Designing a minibinder for a fungal UBC core domain

A tryptophan sits on a strand of the target, a UBC core domain-containing protein from Agaricomycetes, at a site made of strands, a helix and a loop. We examine variants of a 71-residue minibinder against this surface. Every structure and binding outcome here comes from computation rather than experiment.

Target sequence: MTHWNGTIIGPGQTVHENRIYSLRIDCGETYPDDPPTVRFISRVNLPFVNQSNGVVERSKLNVLVNWTRSESIETLLVSIRREMASFNNRKLPQPPEGSTF

Starting binder sequence: GRFSYEVQAVISPKPGIPPPPGHTVDIEGLDLTKEEDIRKFVAIVRKEYAKLGVPPEYVHNFLYREKPVSQ

In silico complex, binder last:
């Protein structure tokens, strides 16, 4: 089991712009055959993040639904940030900056 | 206190640009549970990668974990 802290800087031209998101990322013994588990510490309103506990839900994010061993923590973080900038998410109302789950 | 972090910048792949190496980043007096100090940490990481020719706007995700500090 490997534990990382992650940081995502919210993409420009979105409601996430310049916000800093902190995440916990845990790689189990079967990584990269199975994806890591990811949990937001910083509150964020996204359809694939459980609003009660910050967990990124595997069934709701395409990179996790279609996970293969060629993916990595790196490609996962890039994909999450790309989703923040998607048409459906770029203007979603967000909780106060600095709030946490 | 002084803390060392193992840091790996995460950037989108670009043709002809190799992935950046990991860095150890030493910080003093920062509390990474505080947003203002996390912002200072981000600035430090971006400056370290800028020395390697990585534009700061390419460093918008990264991974980090604590390393033991020897002194």
């Amino acid at each position: 089991m490997t534990h990382w802290n992650g940081t995502i800087i919210g993409p420009g031209q979105t409601v996430h712009e310049n916000r800093i998101y902190s995440l916990r990322i845990d790689c189990g013994e079967t990584y990269p055959d199975d994806p890591p588990t990811v949990r937001f510490i910083s509150r964020v309103n996204l359809p694939f993040v459980n609003q009660s506990n910050g967990v990124v839900e595997r069934s709701k994010l395409n990179v996790l639904v279609n996970w293969t061993r060629s993916e990595s923590i790196e490609t996962l973080l890039v994909s999450i940030r790309r989703e923040m900038a998607s048409f459906n998410n770029r203007k979603l109302p967000q909780p106060p900056e600095g709030s946490t789950f | 206190g002084r803390f060392s972090y193992e840091v790996q910048a995460v950037i989108s792949p670009k043709p002809g640009i190799p992935p950046p190496p990991g860095h150890t980043v030493d910080i003093e007096g920062l509390d990474l549970t505080k947003e203002e100090d996390i912002r200072k940490f981000v600035a430090i990481v971006r400056k370290e990668y800028a020395k390697l020719g990585v534009p700061p706007e390419y460093v918008h995700n990264f991974l980090y974990r604590e390393k033991p500090v020897s002194q």

The binder's third strand and the loop before it pair, backbone to backbone, with target Asn5, Thr7 and Ile9, beside that tryptophan, Trp4. The binder's first helix covers target Ile20. Each variant is built from and compared with the best design so far, called the template.

Is the interaction likely to be reinforced by changing Ser12 to Glu in a binder loop?

Result: Yes, likely reinforced. Serine has no lasting contact with the target, whereas glutamate reaches the target's helix, resting against Val78 and forming a salt bridge with Arg82. Its length and negative charge probably both help. Glu12 joins the template.

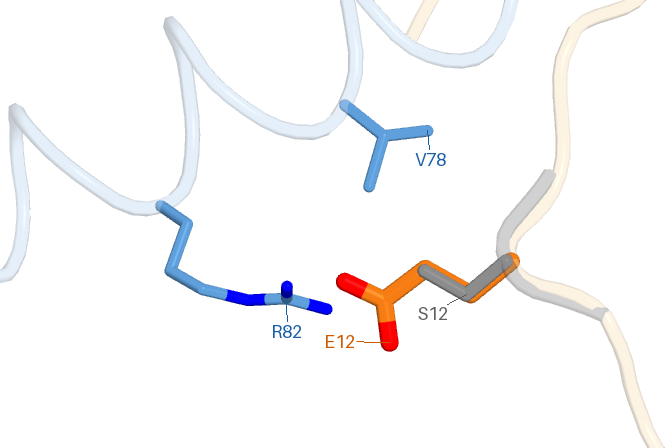
Ser12 to Glu beside target Val78 and Arg82, with the old side chain gray, the new one orange and target residues blue. In every panel, a dashed line is a polar contact in that particular model; the text follows the consensus of the predictions, so the two can differ.

True or false: Ile38 to Val together with Arg39 to Lys, in the binder's first helix, would favor binding.

Result: False; the pair is predicted to disfavor binding. The shorter valine only grazes target Ile20. Lysine still leans on Ile20 but loses arginine's hydrogen bond to the target's Asn18 backbone and its salt bridge with Glu97. Either replacement could be responsible, and neither is kept.

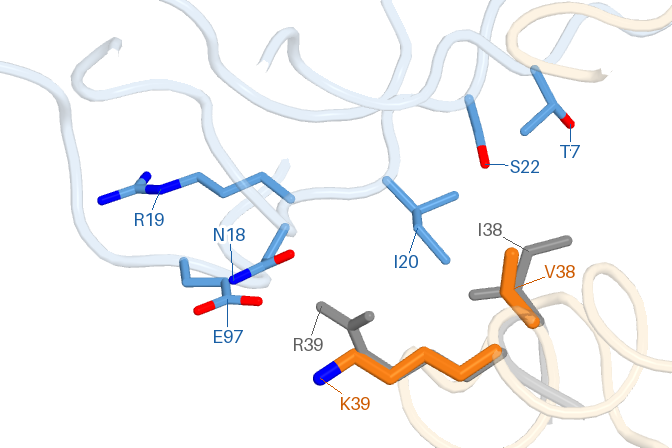
Ile38 to Val and Arg39 to Lys near target Asn18, Ile20 and Glu97.

With Phe62 changed to Asn in its third strand, does the binder still hold onto the target as well?

Result: No, it is predicted to hold on less well. The backbone pairing with target Thr7 survives, and asparagine adds hydrogen bonding to that residue, but the ring's packing is gone. Polar bonds, which compete with water, apparently do not repay that loss. Phe62 stays.

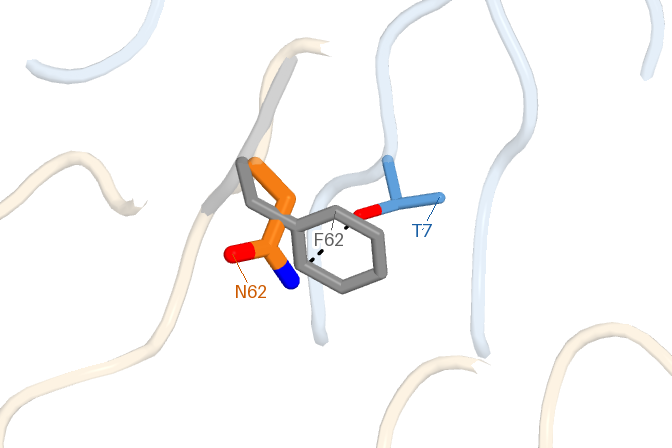
Phe62 to Asn beside target Thr7.

If we change His60 to Trp, in the loop before that strand, should we expect the binder to improve?

Result: No, expect a large decline. Tryptophan keeps the backbone bond to target Ile9 and lies against target Arg81, but loses histidine's hydrogen bond to that arginine. Binder Asn61 gains contacts while Glu12 leaves target Val78, suggesting that the bulky ring disturbs its surroundings. The template is unchanged.

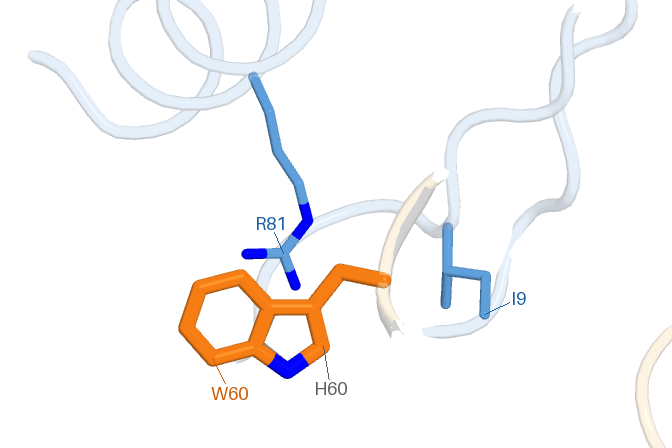
His60 to Trp beside target Ile9 and Arg81.

Would Ile38 to Arg together with His60 to Asp be a step backward for this binder?

Result: No, a predicted step forward. Arg38 trades packing against target Ile20 for a hydrogen bond to target Ser22. Asp60 keeps the backbone bond to target Ile9 and meets target Arg81 with an opposite charge, forming a salt bridge. This variant alone cannot divide the credit, and both replacements enter the template.

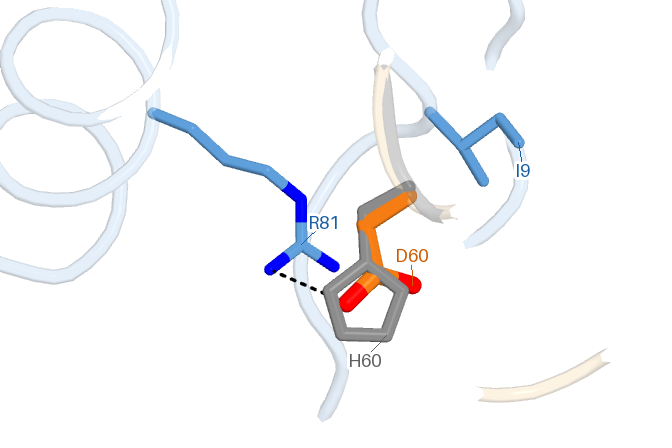
His60 to Asp beside target Ile9 and Arg81.

Does a binder with Glu12 to Asp in the loop and Tyr64 to Ser in the third strand bind less well than the template?

Result: Yes, less well in the model. Asp12 preserves the salt bridge with target Arg82. Ser64 remains paired with the backbone of target Asn5 but loses the packing and a further hydrogen bond there. That points toward the missing ring, although the two effects are not separated. Neither replacement is kept.

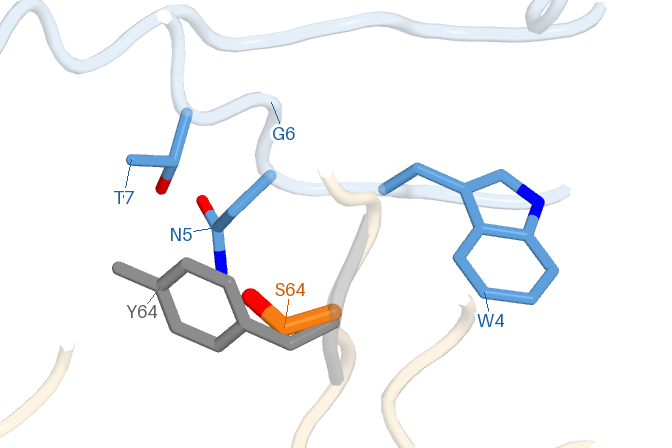
Tyr64 to Ser along the target strand from Trp4 to Thr7.

Is the interaction likely to be reinforced by returning binder Asp60 to His?

Result: No, likely undermined. Histidine offers target Arg81 a hydrogen bond in place of the salt bridge. Because binder Arg38 remains, this comparison isolates position 60 and suggests that the negative charge helps in its own right. Asp60 stays.

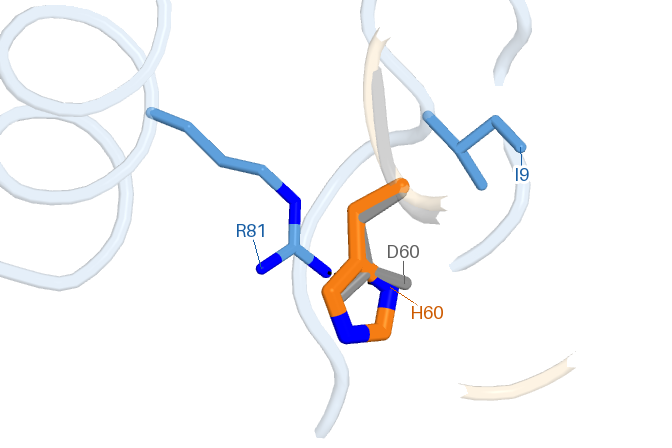
Asp60 to His beside target Ile9 and Arg81.

True or false: Asn61 to Val, in the binder's third strand, would favor binding.

Result: False; it is predicted to disfavor binding strongly. Asparagine nestles against target Leu77, whereas valine only brushes target Thr7, and the binder shifts on the target. Valine usually suits strands, but its branching near the backbone may fit poorly here. We keep Asn61.

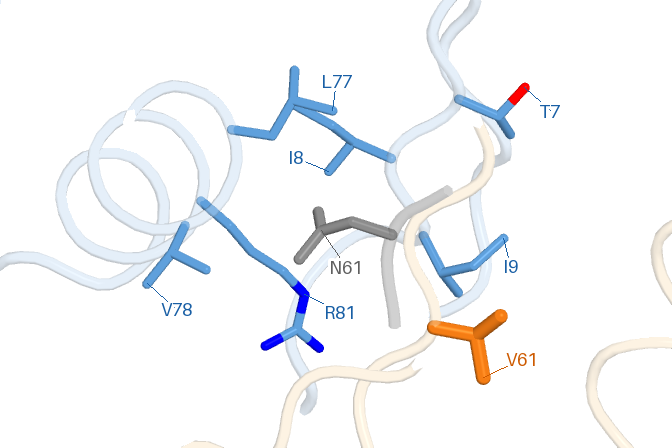
Asn61 to Val near target Thr7, Leu77 and Arg81.

With Asn61 to Asp and Arg65 to Met, both in the third strand, does the binder hold on as well as before?

Result: No, its predicted hold is far weaker. Methionine lies against target Trp4, as arginine does. Aspartate gives up the close fit with target Leu77 and merely skims the residues around it. A charge may be costly in this partly hydrophobic spot, though Met65 could also contribute. Both are set aside.

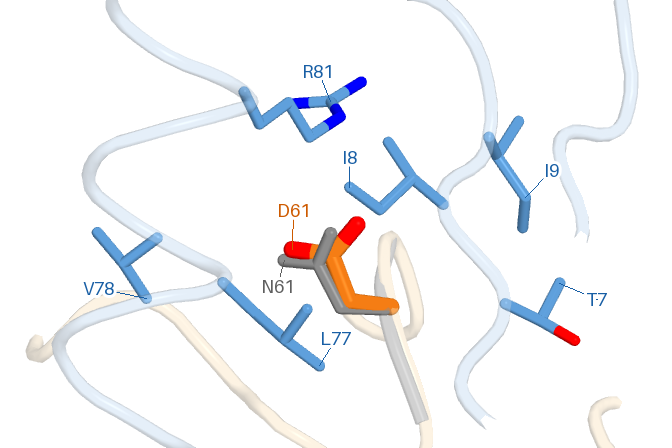
Asn61 to Asp near target Ile8, Leu77 and Arg81.

If we change Arg46 to Lys in the first helix, should we expect the binder to improve?

Result: Yes, improvement is expected. Both side chains are positively charged and make only glancing contact with target Ile9, so the contacts do not explain the gain. Lys46 joins the template.

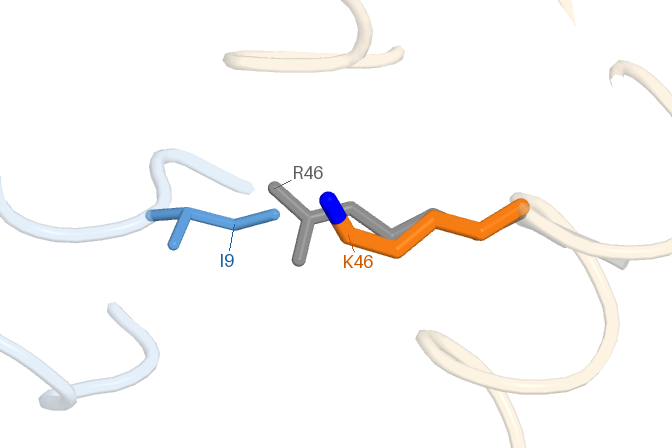
Arg46 to Lys near target Ile9.

Would Asn61 to Arg be a step backward for this binder?

Result: Yes, predicted binding worsens. Arginine spreads across target Ile8, Leu77, Val78 and Arg81, but brings its positive charge close to that of Arg81. Binder Leu63 also loses touch with target Glu74. Repulsion or crowding plausibly outweighs the added packing, and Asn61 stays.

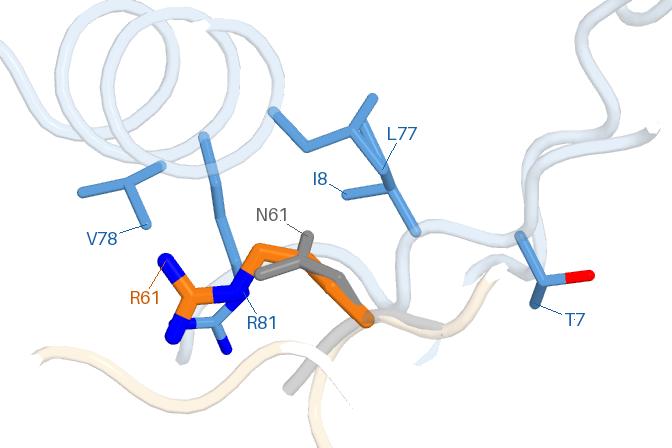
Asn61 to Arg among target Ile8, Leu77, Val78 and Arg81.

Does the variant with binder Tyr64 changed to Met bind less well than the template?

Result: Yes, far less well by prediction. Methionine retains backbone pairing and packing with target Asn5, but a further hydrogen bond to it disappears. Binder Glu6 also loses target Trp4, and binder Arg38 loses target Ser22. The flat aromatic ring may help seat the wider interface. We keep Tyr64.

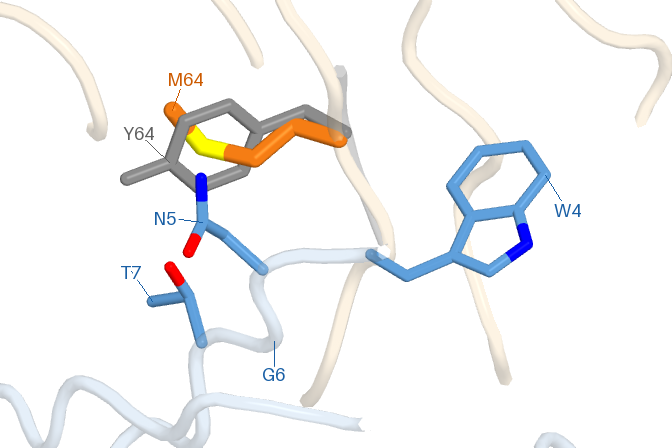
Tyr64 to Met beside target Trp4 and Asn5.

Is the interaction likely to be reinforced by Val59 to Trp in a binder loop together with Leu63 to Asn in the third strand?

Result: No, likely undermined severely. Leucine touches target Trp4, Ile73, Glu74 and Leu77, while polar asparagine keeps only Trp4. Val59 scarcely reaches target Ile9, and Trp59 finds no stable partner. Despite new contacts elsewhere, losing leucine's hydrophobic fit is the likelier cause, though it is not isolated here. Neither replacement is kept.

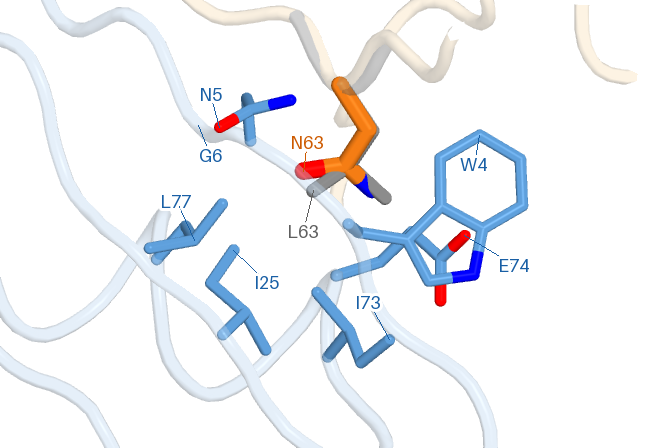
Leu63 to Asn among target Trp4, Ile73, Glu74 and Leu77.

True or false: changing binder Leu63 to Gly on its own would favor binding.

Result: False; computed binding falls sharply. Without a side chain, glycine cannot fill the space between target Trp4 and the target's helix, and it may also loosen the binder's strand. A new contact between binder Asn61 and target Arg81 does not compensate. Leu63 stays.

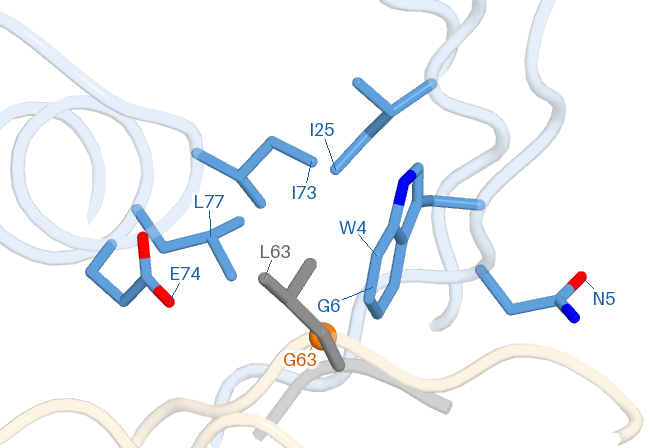
Leu63 to Gly among target Trp4, Ile73 and Leu77.

With Lys46 changed to Trp in its first helix, does the binder hold on as well as before?

Result: No, it is expected to hold on far less well. Tryptophan settles against target Ile9, which lysine hardly reaches, so the contacts alone do not account for the decline. The added bulk or lost charge may be responsible. We keep Lys46.

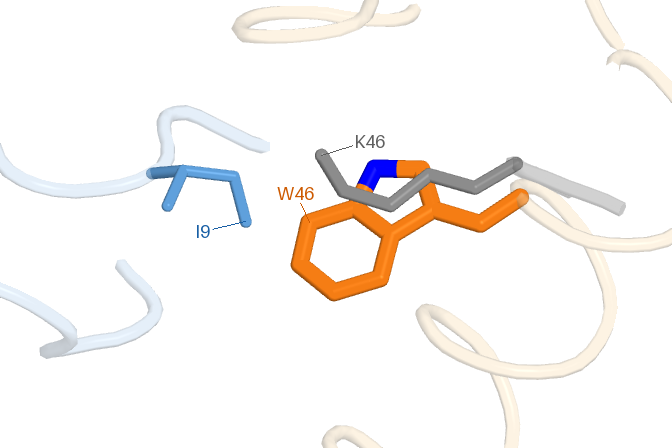
Lys46 to Trp near target Ile9.

If we introduce Gly1 to Gln at the binder's amino terminus along with Asp60 to Asn, should we expect improvement?

Result: No, expect a steep decline. Position 1 makes no persistent target contact either way. Asparagine resembles aspartate in shape but is neutral, so the salt bridge with target Arg81 disappears. Binder Leu63 also loses target Glu74. The missing charge is the likelier cause, although Gln1 is not tested alone. Both are dropped.

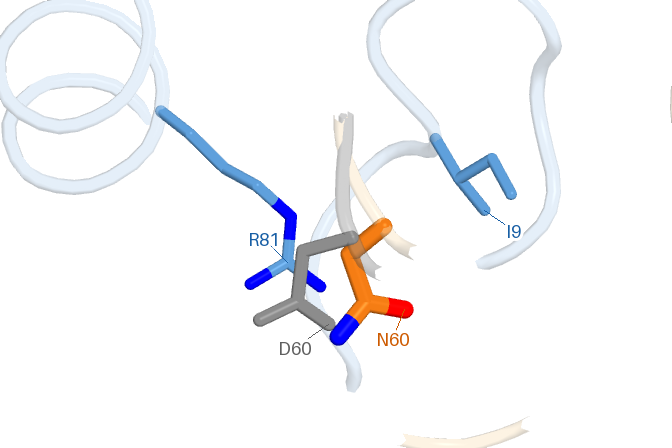
Asp60 to Asn beside target Ile9 and Arg81.

Would Glu6 to Asp in the first strand, with Arg65 to Thr in the third, be a step backward for this binder?

Result: Yes, modelled binding worsens greatly. Both original residues rest against target Trp4; threonine still does, but the shorter aspartate does not. The binder shifts, losing hydrogen bonds from Arg38 to target Ser22 and from the Tyr64 backbone to target Asn5. Long side chains around Trp4 may steady the arrangement. The template stands.

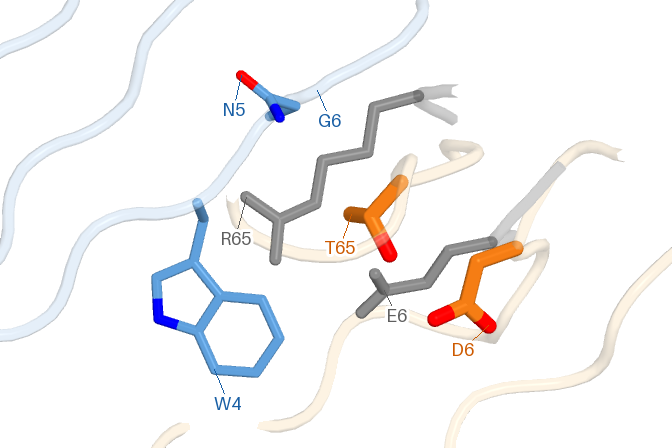
Glu6 to Asp and Arg65 to Thr near target Trp4, Asn5 and Gly6, with the old binder laid onto the new pose.

Does a binder with Arg38 to Glu and Arg39 to Glu in its first helix bind less well than the template?

Result: Yes, it is predicted to bind far less well. Glu38 still bonds to target Ser22, and Glu39 still touches target Ile20. However, position 39 loses its bond to the target's Asn18 backbone and now faces Glu97 with a like charge. Trading attraction for repulsion probably hurts, though the replacements are not separated. Neither is kept.

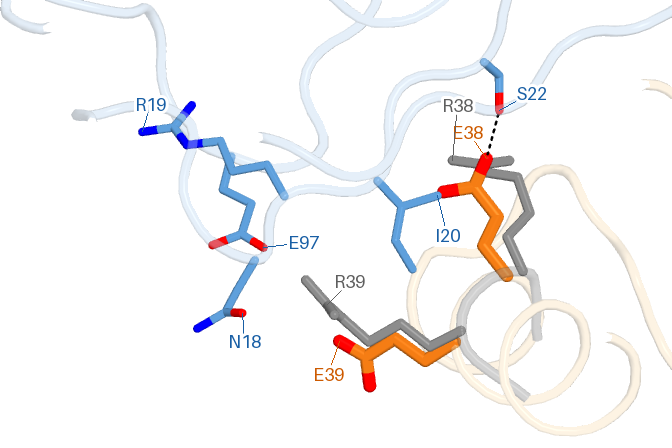
Arg38 to Glu and Arg39 to Glu near target Asn18, Ile20, Ser22 and Glu97.

The best design of the series carries Ser12 to Glu, Ile38 to Arg, Arg46 to Lys and His60 to Asp. It is predicted to bind far better than the starting binder, and its interface is modelled with confidence.

Final binder sequence: GRFSYEVQAVIEPKPGIPPPPGHTVDIEGLDLTKEEDRRKFVAIVKKEYAKLGVPPEYVDNFLYREKPVSQ

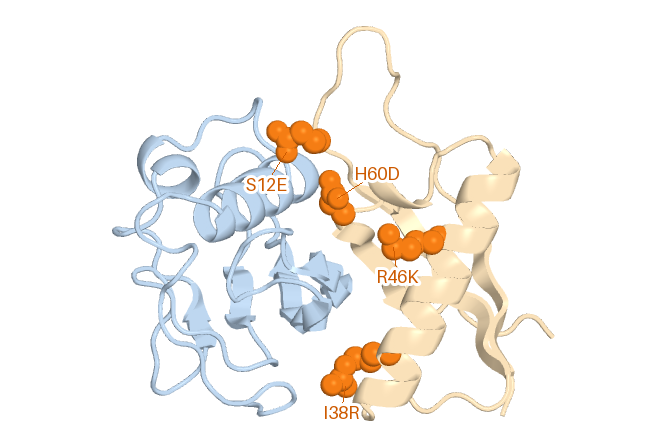
The final complex, with the target pale blue, the binder pale orange and side chains that differ from the start as orange spheres.

What, then, does this target want from a binder? The predictions favor backbone pairing along target Asn5, Thr7 and Ile9, supported by well-fitted side chains. On the binder, that means leucine at 63 between target Trp4 and the helix, aromatic rings at 62 and 64, and a small neutral amide at 61. The long binder residues Glu6 and Arg65 are favored together around Trp4.

Around this core, the predictions favor complementary charges: binder Asp60 against target Arg81, binder Glu12 against target Arg82, and binder Arg39 against target Glu97. Binder Arg38 reaches target Ser22, though its separate value is unknown, and lysine is preferred at 46 for reasons the contacts leave open.

The predictions argue against shrinking the strand's packing residues, removing the negative charge at 60, placing like charges beside target Arg81 or Glu97, and putting tryptophan at 46 or 60. Extra contact alone is a poor guide, since several variants gain contacts and are still predicted to bind less well.